# Changing a nanobody against a Clostridium VOC family protein

The target is a VOC family protein from Clostridium, possibly one domain of it: MENMKKPTFSLSHVGINSENIEKAKNTATLLANLFDFEQNETEISIFVEKCVEVMKHKGFGTYGHIGFYTENVGDSMKYLKEKGIKFDFESAKYNDNNELILIYMEEEISGFAIHLTSKK

The starting binder is a nanobody (VHH): QVQLVESGGGLVQAGGSLRLSCAASGSTSSINSMGWYRQAPGKQRDFLAVIFRDGDADYADSVKGRFTISRDNAKNTAYLQMNSLKVEDTAVYYCAADLAGGLHYDYWGQGTQVTVSS

Computed backbone of the complex, before any changes:
């Protein structure tokens, strides 16, 4: 096994799939009310206290997705590829400098889609 | 990759209607949702509407009841029907698409100008 530097990873957020927009809003509101969390609604999802993303519809993953923060997604992806992990390049997102900032693993882990992200 | 091309913008009198189209091309089978935004000079870009593959849609409060988003999955095209237009609806209108359940849309069109005259 060949590596330059080991990347670091931390939990960014957990995504929850919803059947439809109405159910997503109900779920997000329930979580916010129970824990006094703030909601931040986007076009496709509702973030609850920044760490829980309630999708307005079904996104990737059977149950949802888990995002891991890493400073350099490209380097971290190369590191994980050397361990046999495959990535879904159709899911790739790039910033204005054409740097990879988000990508999903091809396979789920325990029903969750896994992505790397360099956005906090 | 996906390219988005807006059309249907132009000049319209207040009280009038206009229909915008957004045609997607490229790797369109992975598009999860499509949306419309607008940006007036000197203002932030505003969300207007989003539509998912099954036709479920959501709207900003400011346009609910006046604007309707729809899509034709066979043509990979989203539409924004704008009725009862007001001068304050004057803006550049942008189409966006999301390929996956991400934090924000991946692809944006270049925009189409809508000008509402009094």

The site on the target includes strand residues F47, E53 and Y104, helix residues I21, K25 and E90, and loop residues E43, I44, H57, F60 and K93. Numbering runs sequentially along each chain, not by an antibody scheme. All structures and outcomes here come from prediction, so real binding may differ. Each design is compared with its parent, the best design up to that point.

## Y105F

The binder's Y105, in CDR3, rests against target E43. Phenylalanine keeps the ring and drops the hydroxyl.

The Y105F variant's predicted grip on the target is looser than before, so the parent stays. No reliable binding pose emerges, which leaves the cause open.

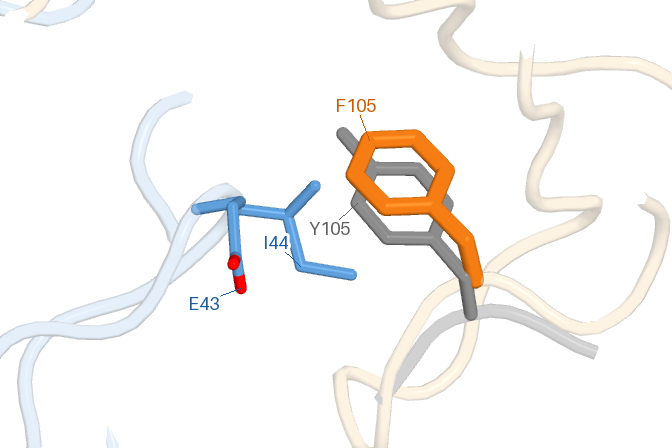
Y105F beside target E43 and I44, with the old side chain gray, the new one orange and target residues blue. These views use one predicted model apiece and draw its polar contacts as dashes; the discussion ignores those that don't recur across predictions.

## G101M, L103K and H104I

These changes all fall in CDR3. The backbones of binder G101 and H104 hydrogen bond to target Y104 and K93 respectively, and binder L103 lies against target F47.

For this trio, the computed verdict is unfavorable, and the model cannot place the binder with confidence. Added bulk at a glycine or charge beside an aromatic ring could be responsible, but the changes cannot be separated.

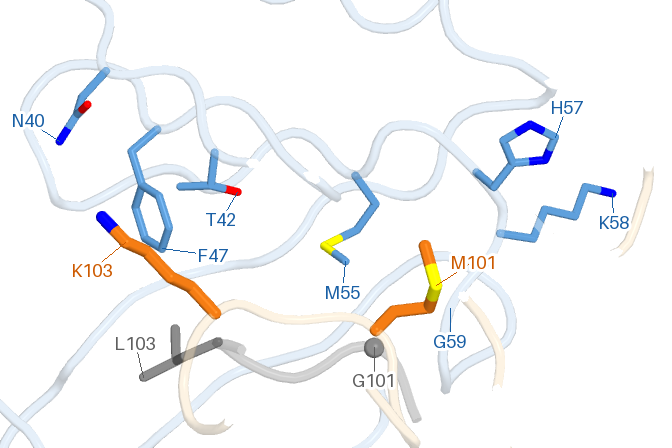
L103K and G101M, with target residues including T42, F47, M55 and H57.

## Y105D

Here a small acid replaces the binder tyrosine that leans on target E43.

Y105D is predicted to make no real difference to binding, and the parent is kept. The aspartate sits close to the like charge of E43, so the contacts do not explain why it is tolerated when phenylalanine is not.

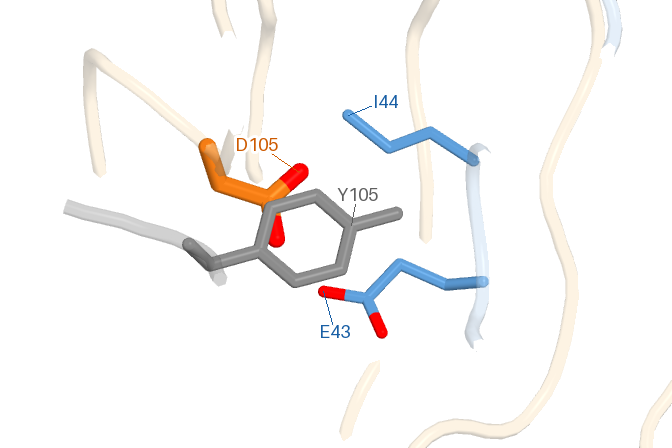
Y105D with target E43 and I44.

## D56N

Binder D56, in CDR2, touches target I21 and H57, hydrogen bonding to the backbone of the first and the side chain of the second. Asparagine is similar in shape but neutral.

Relative to the parent, predicted affinity is lowered, and the pose becomes uncertain. A plausible reading is that these hydrogen bonds need the carboxylate, a stronger acceptor than an amide.

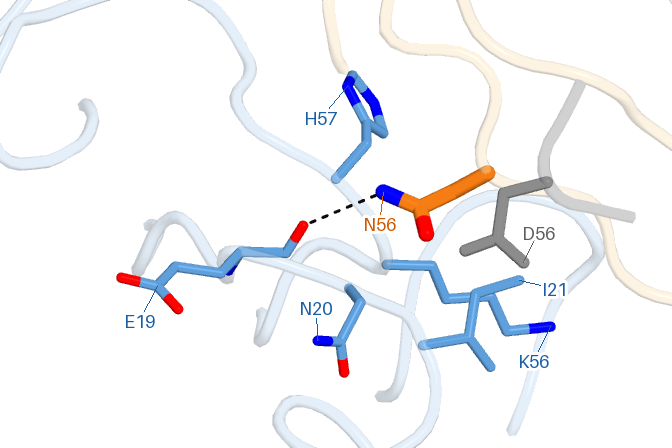
D56N with target residues including N20, I21 and H57.

## D56W, L103R and D106N

In the parent, binder D56 bonds to target I21 and H57, L103 contacts target F47, and CDR3's D106 forms a salt bridge with target K93.

Modelled affinity decreases sharply, with no trustworthy pose. Removing the D56 carboxylate already hurts in D56N, so it is a suspect, though all three changes may contribute.

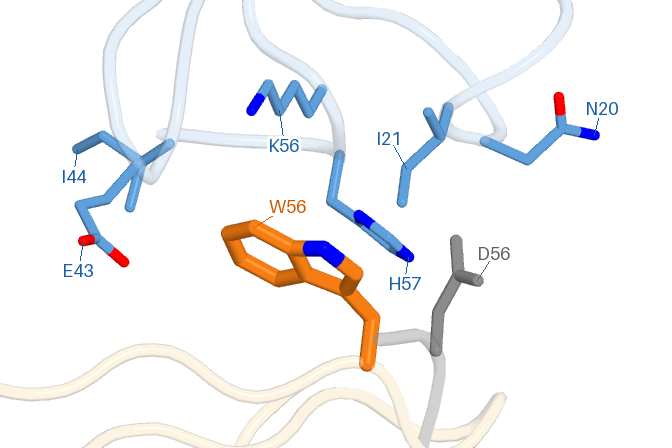
D56W with target residues including I21, K56 and H57.

## D98S

Binder D98, near the start of CDR3, also forms a salt bridge with target K93. Serine is shorter and uncharged.

D98S is predicted to be affinity-lowering and is dropped. The model settles on no convincing pose, possibly because the lost charge pairing helps position the loop.

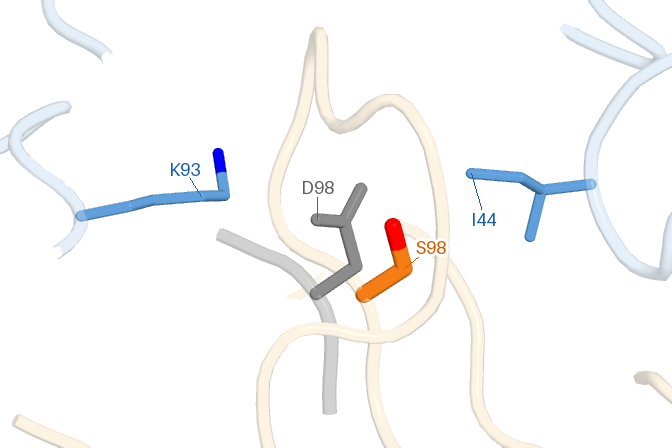
D98S with target I44 and K93.

## A100G

Binder A100, in CDR3, sits against target F60. Glycine removes its methyl group.

The A100G variant's predicted grip is tighter than before, and it becomes the parent. G100 makes a backbone-to-backbone hydrogen bond with F60. Binder N32 and G102 gain hydrogen bonds to target K58 and K93 respectively, and binder D98 now touches target I44. Without a side chain, the loop can probably settle closer to the target.

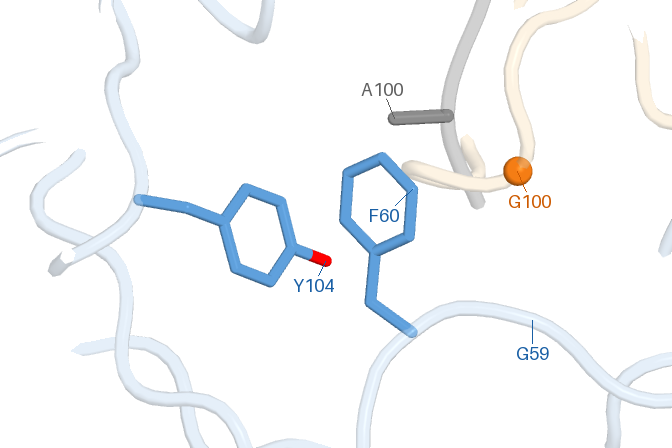
A100G with target G59, F60 and Y104.

## G102N

Binder G102 hydrogen bonds to target K93 through its backbone. Asparagine adds a polar side chain in the middle of CDR3.

Looking at G102N, the computed verdict is unfavorable. The asparagine touches and hydrogen bonds to target Y104, but binder N32, G101 and L103 lose their bonds to target K58, Y104 and E53 respectively. Making room for it seems to displace the loop.

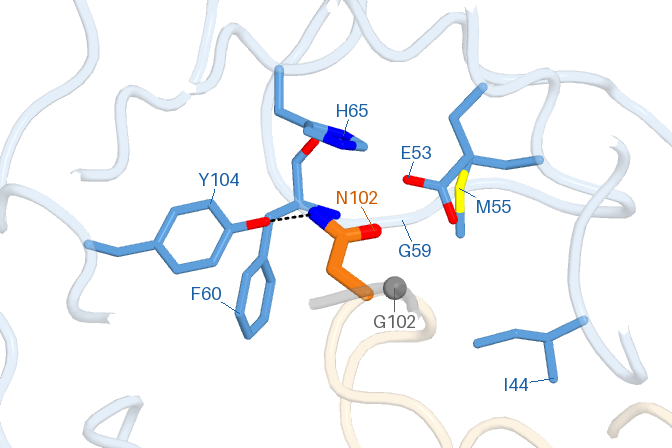
G102N with target residues including E53, M55, H65 and Y104.

## Y105F with G100 in place

In the current parent, binder Y105 lies against both E43 and I44 of the target. The change again removes its hydroxyl.

Y105F is predicted to improve binding here, and it is carried forward. The ring keeps both contacts, its backbone hydrogen bonds to E43, and the backbone of binder L103 gains a bond to target T42.

The same change is computed to be unfavorable in the starting design, and A100G is the only difference between those parents. The preferred ring may therefore depend on how CDR3 is seated.

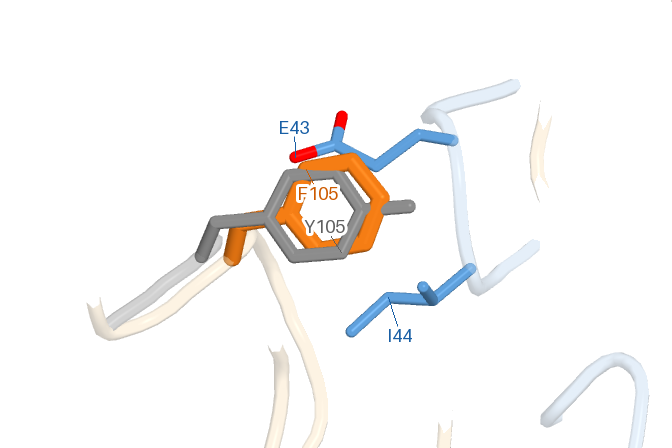
Y105F with target E43 and I44.

## G102S

In this parent's model, binder G102 only grazes target I44, S45, E53, M55 and K93. Serine is a smaller addition than asparagine.

Predicted affinity is lowered, so glycine stays. S102 hydrogen bonds to target H13 and E53, and through its backbone to K93 and Y104. However, binder G101, L103 and F105 lose backbone bonds to target Y104, T42 and E43 respectively. As with asparagine, local gains appear to come at the neighbors' expense.

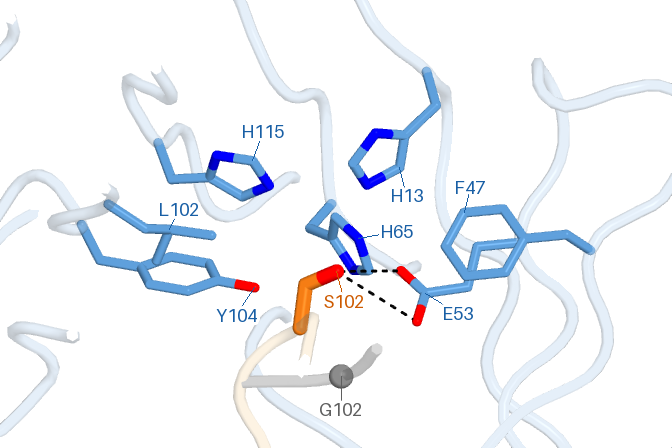
G102S with target residues including H13, E53 and Y104.

## S30R

Binder S30, in CDR1, just brushes target E90. Arginine brings length and positive charge.

Computed affinity increases following S30R, and this design becomes the parent. R30 lies along E90 and forms salt bridges with both it and target D88. The likely benefit is reaching an acidic patch that serine leaves largely unused.

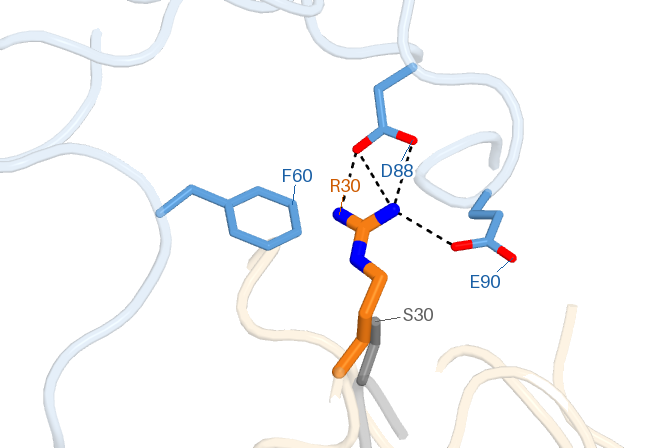
S30R with target F60, D88 and E90.

## F52P, G100D and L103G

Binder F52, in CDR2, covers target I21, K56 and H57. G100 bonds to the backbone of target F60, while L103 contacts target F47 and makes backbone bonds to target T42 and E53.

This variant is predicted to be strongly affinity-lowering, and it yields no dependable pose. It removes two hydrophobic side chains and adds an acid where glycine is favored. Any of these could be costly, and none is isolated.

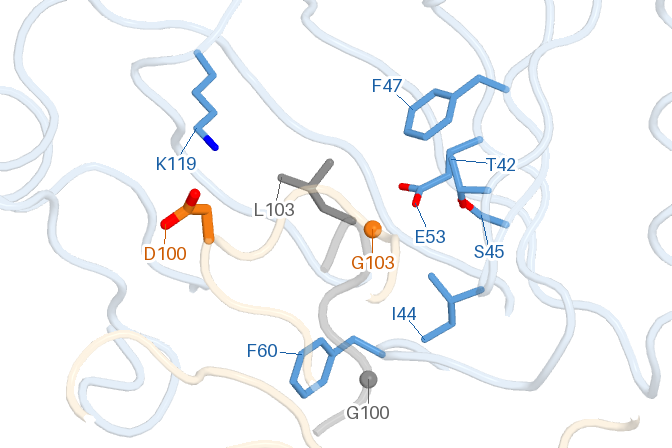
L103G and G100D, with target residues including T42, F47, E53 and F60.

## D58E

Binder D58, in CDR2, touches target I21 and forms salt bridges with target K25 and K56, with the like-charged target E41 nearby. Glutamate extends the acid by one carbon.

The D58E variant's modelled grip is no tighter or looser than before, so the parent stays. E58 keeps the same partners, suggesting that the lysines accommodate either length. Elsewhere, binder D54 gains contact with target H57, while binder H104 and F105 lose hydrogen bonds to target E43.

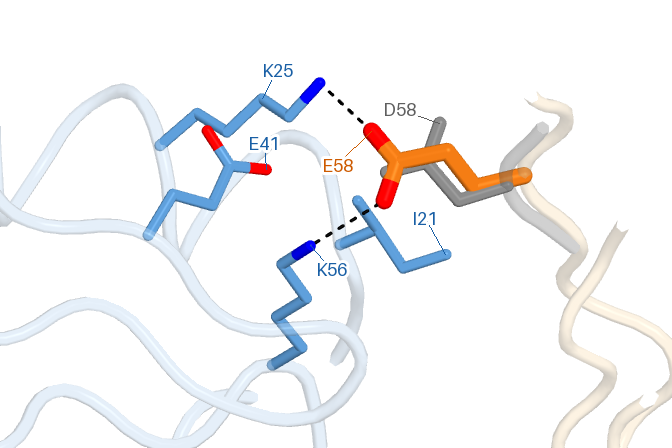
D58E with target I21, K25, E41 and K56.

## G102S with R30 in place

Serine is now tried in the parent carrying R30, where the backbone of binder G102 bonds to target K93.

The predicted verdict is unfavorable. S102 makes the same hydrogen bonds as before, and binder L103 gains contact with target L102. But binder L103 and H104 lose interactions with target T42, and binder D98 leaves target I44. Again, a side chain here seems to disturb the rest of the loop.

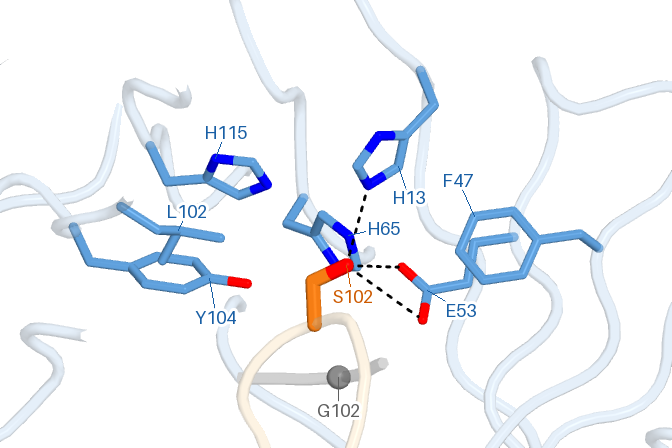
G102S with target residues including H13, E53, L102 and Y104.

## G100L

Binder G100 makes its backbone hydrogen bond with target F60. Leucine puts a hydrophobic side chain beside that ring.

G100L is expected to impair binding severely. The leucine does contact F60, but the backbone bond disappears. CDR1 suffers too: binder S27, R30 and N32 lose their links to target E90, D88 and K58 respectively. Glycine beats both alanine and leucine, which suggests that close backbone approach matters more here than hydrophobic contact.

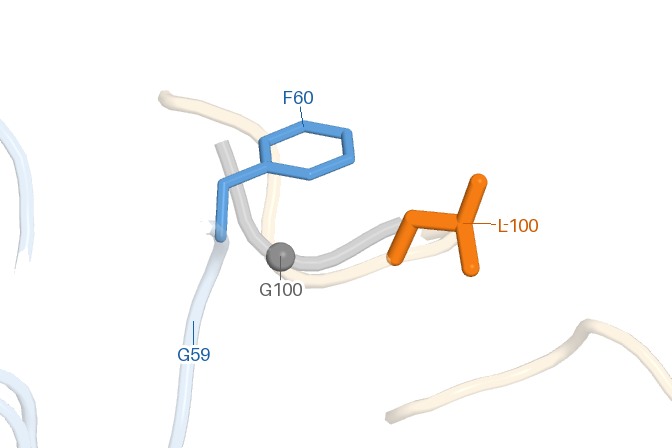
G100L with target G59 and F60.

## F52W, D58E and D106S

Binder F52 rests on target I21, K56 and H57. Binder D58 pairs with target K25 and K56, and D106 with target K93.

Consider the three together: predicted affinity is raised, and all are carried forward. W52 keeps the old contacts and also reaches target I44, while E58 retains its salt bridges. S106 hydrogen bonds to K93, and binder D98 regains its salt bridge with that lysine. Binder L103 gains contact with target K119, although binder H104 and F105 lose interactions with target E43.

Since D58E alone is neutral, the larger ring or the rearrangement around K93 may explain the gain, but neither is tested separately.

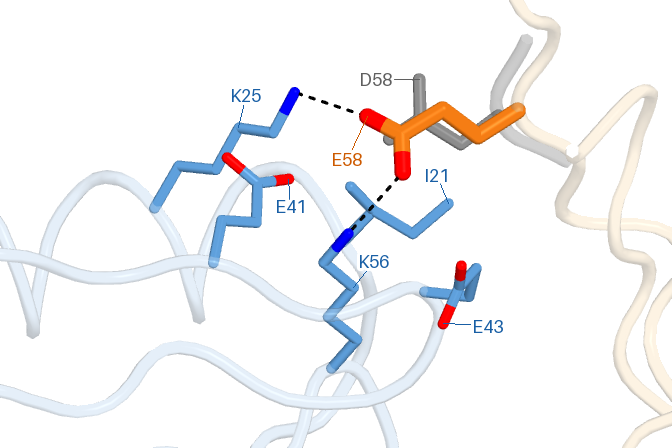
D58E with target I21, K25, E41, E43 and K56.

## R30I

Binder R30 forms salt bridges with target D88 and E90. Isoleucine is shorter, branched and nonpolar.

Predicted affinity decreases, so arginine stays. I30 makes no stable contact with the target. Binder S29 picks up a hydrogen bond to E90, but binder Q1 loses one, and binder L103 leaves target K119. Together with S30R, this points to a need for reach and positive charge.

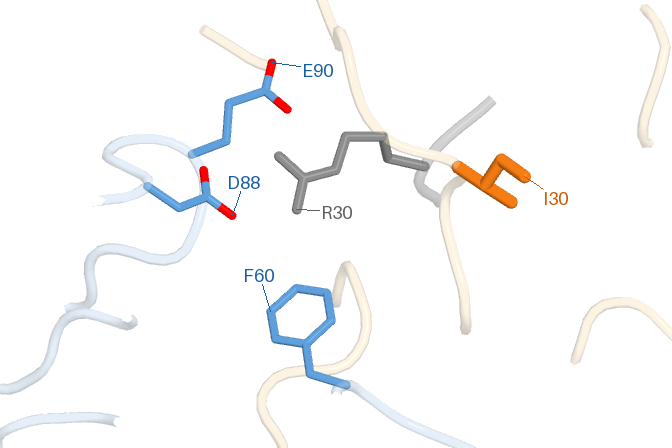
R30I with target F60, D88 and E90.

## The resulting design

The best design overall carries S30R, F52W, D58E, A100G, Y105F and D106S. It is predicted to bind far better than the start, with a confidently modelled interface.

Its sequence is: QVQLVESGGGLVQAGGSLRLSCAASGSTSRINSMGWYRQAPGKQRDFLAVIWRDGDAEYADSVKGRFTISRDNAKNTAYLQMNSLKVEDTAVYYCAADLGGGLHFSYWGQGTQVTVSS

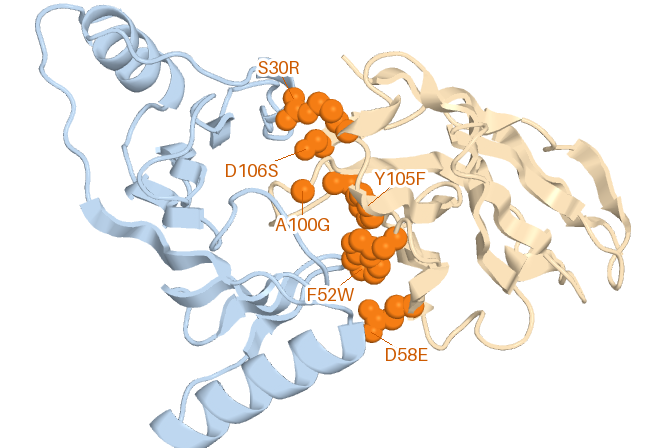
The final complex, with the target pale blue, the binder pale orange and side chains that differ from the start as orange spheres.

## What this target wants from a binder

The predictions favor a CDR3 that binds largely through its backbone, reaching target F60, Y104, K93, T42 and E53. Binder positions 100 and 102 do best as glycine, even when a side chain offers new contacts. G101 and L103 also belong to this interface, though neither is changed alone. Phenylalanine suits binder position 105, against target E43 and I44, but only with G100 in place.

Around that loop, the predictions favor matched charges: arginine at binder 30 for target D88 and E90, aspartate at 98 for target K93, and either acid at 58 for target K25 and K56. In CDR2, they favor aspartate at 56 and an aromatic ring at 52, both against target I21 and H57. Tryptophan at 52 and serine at 106 are supported only in combination.

The changes to avoid, on these predictions, are adding side chains at binder 100 or 102 and removing the charges at 30, 56 or 98.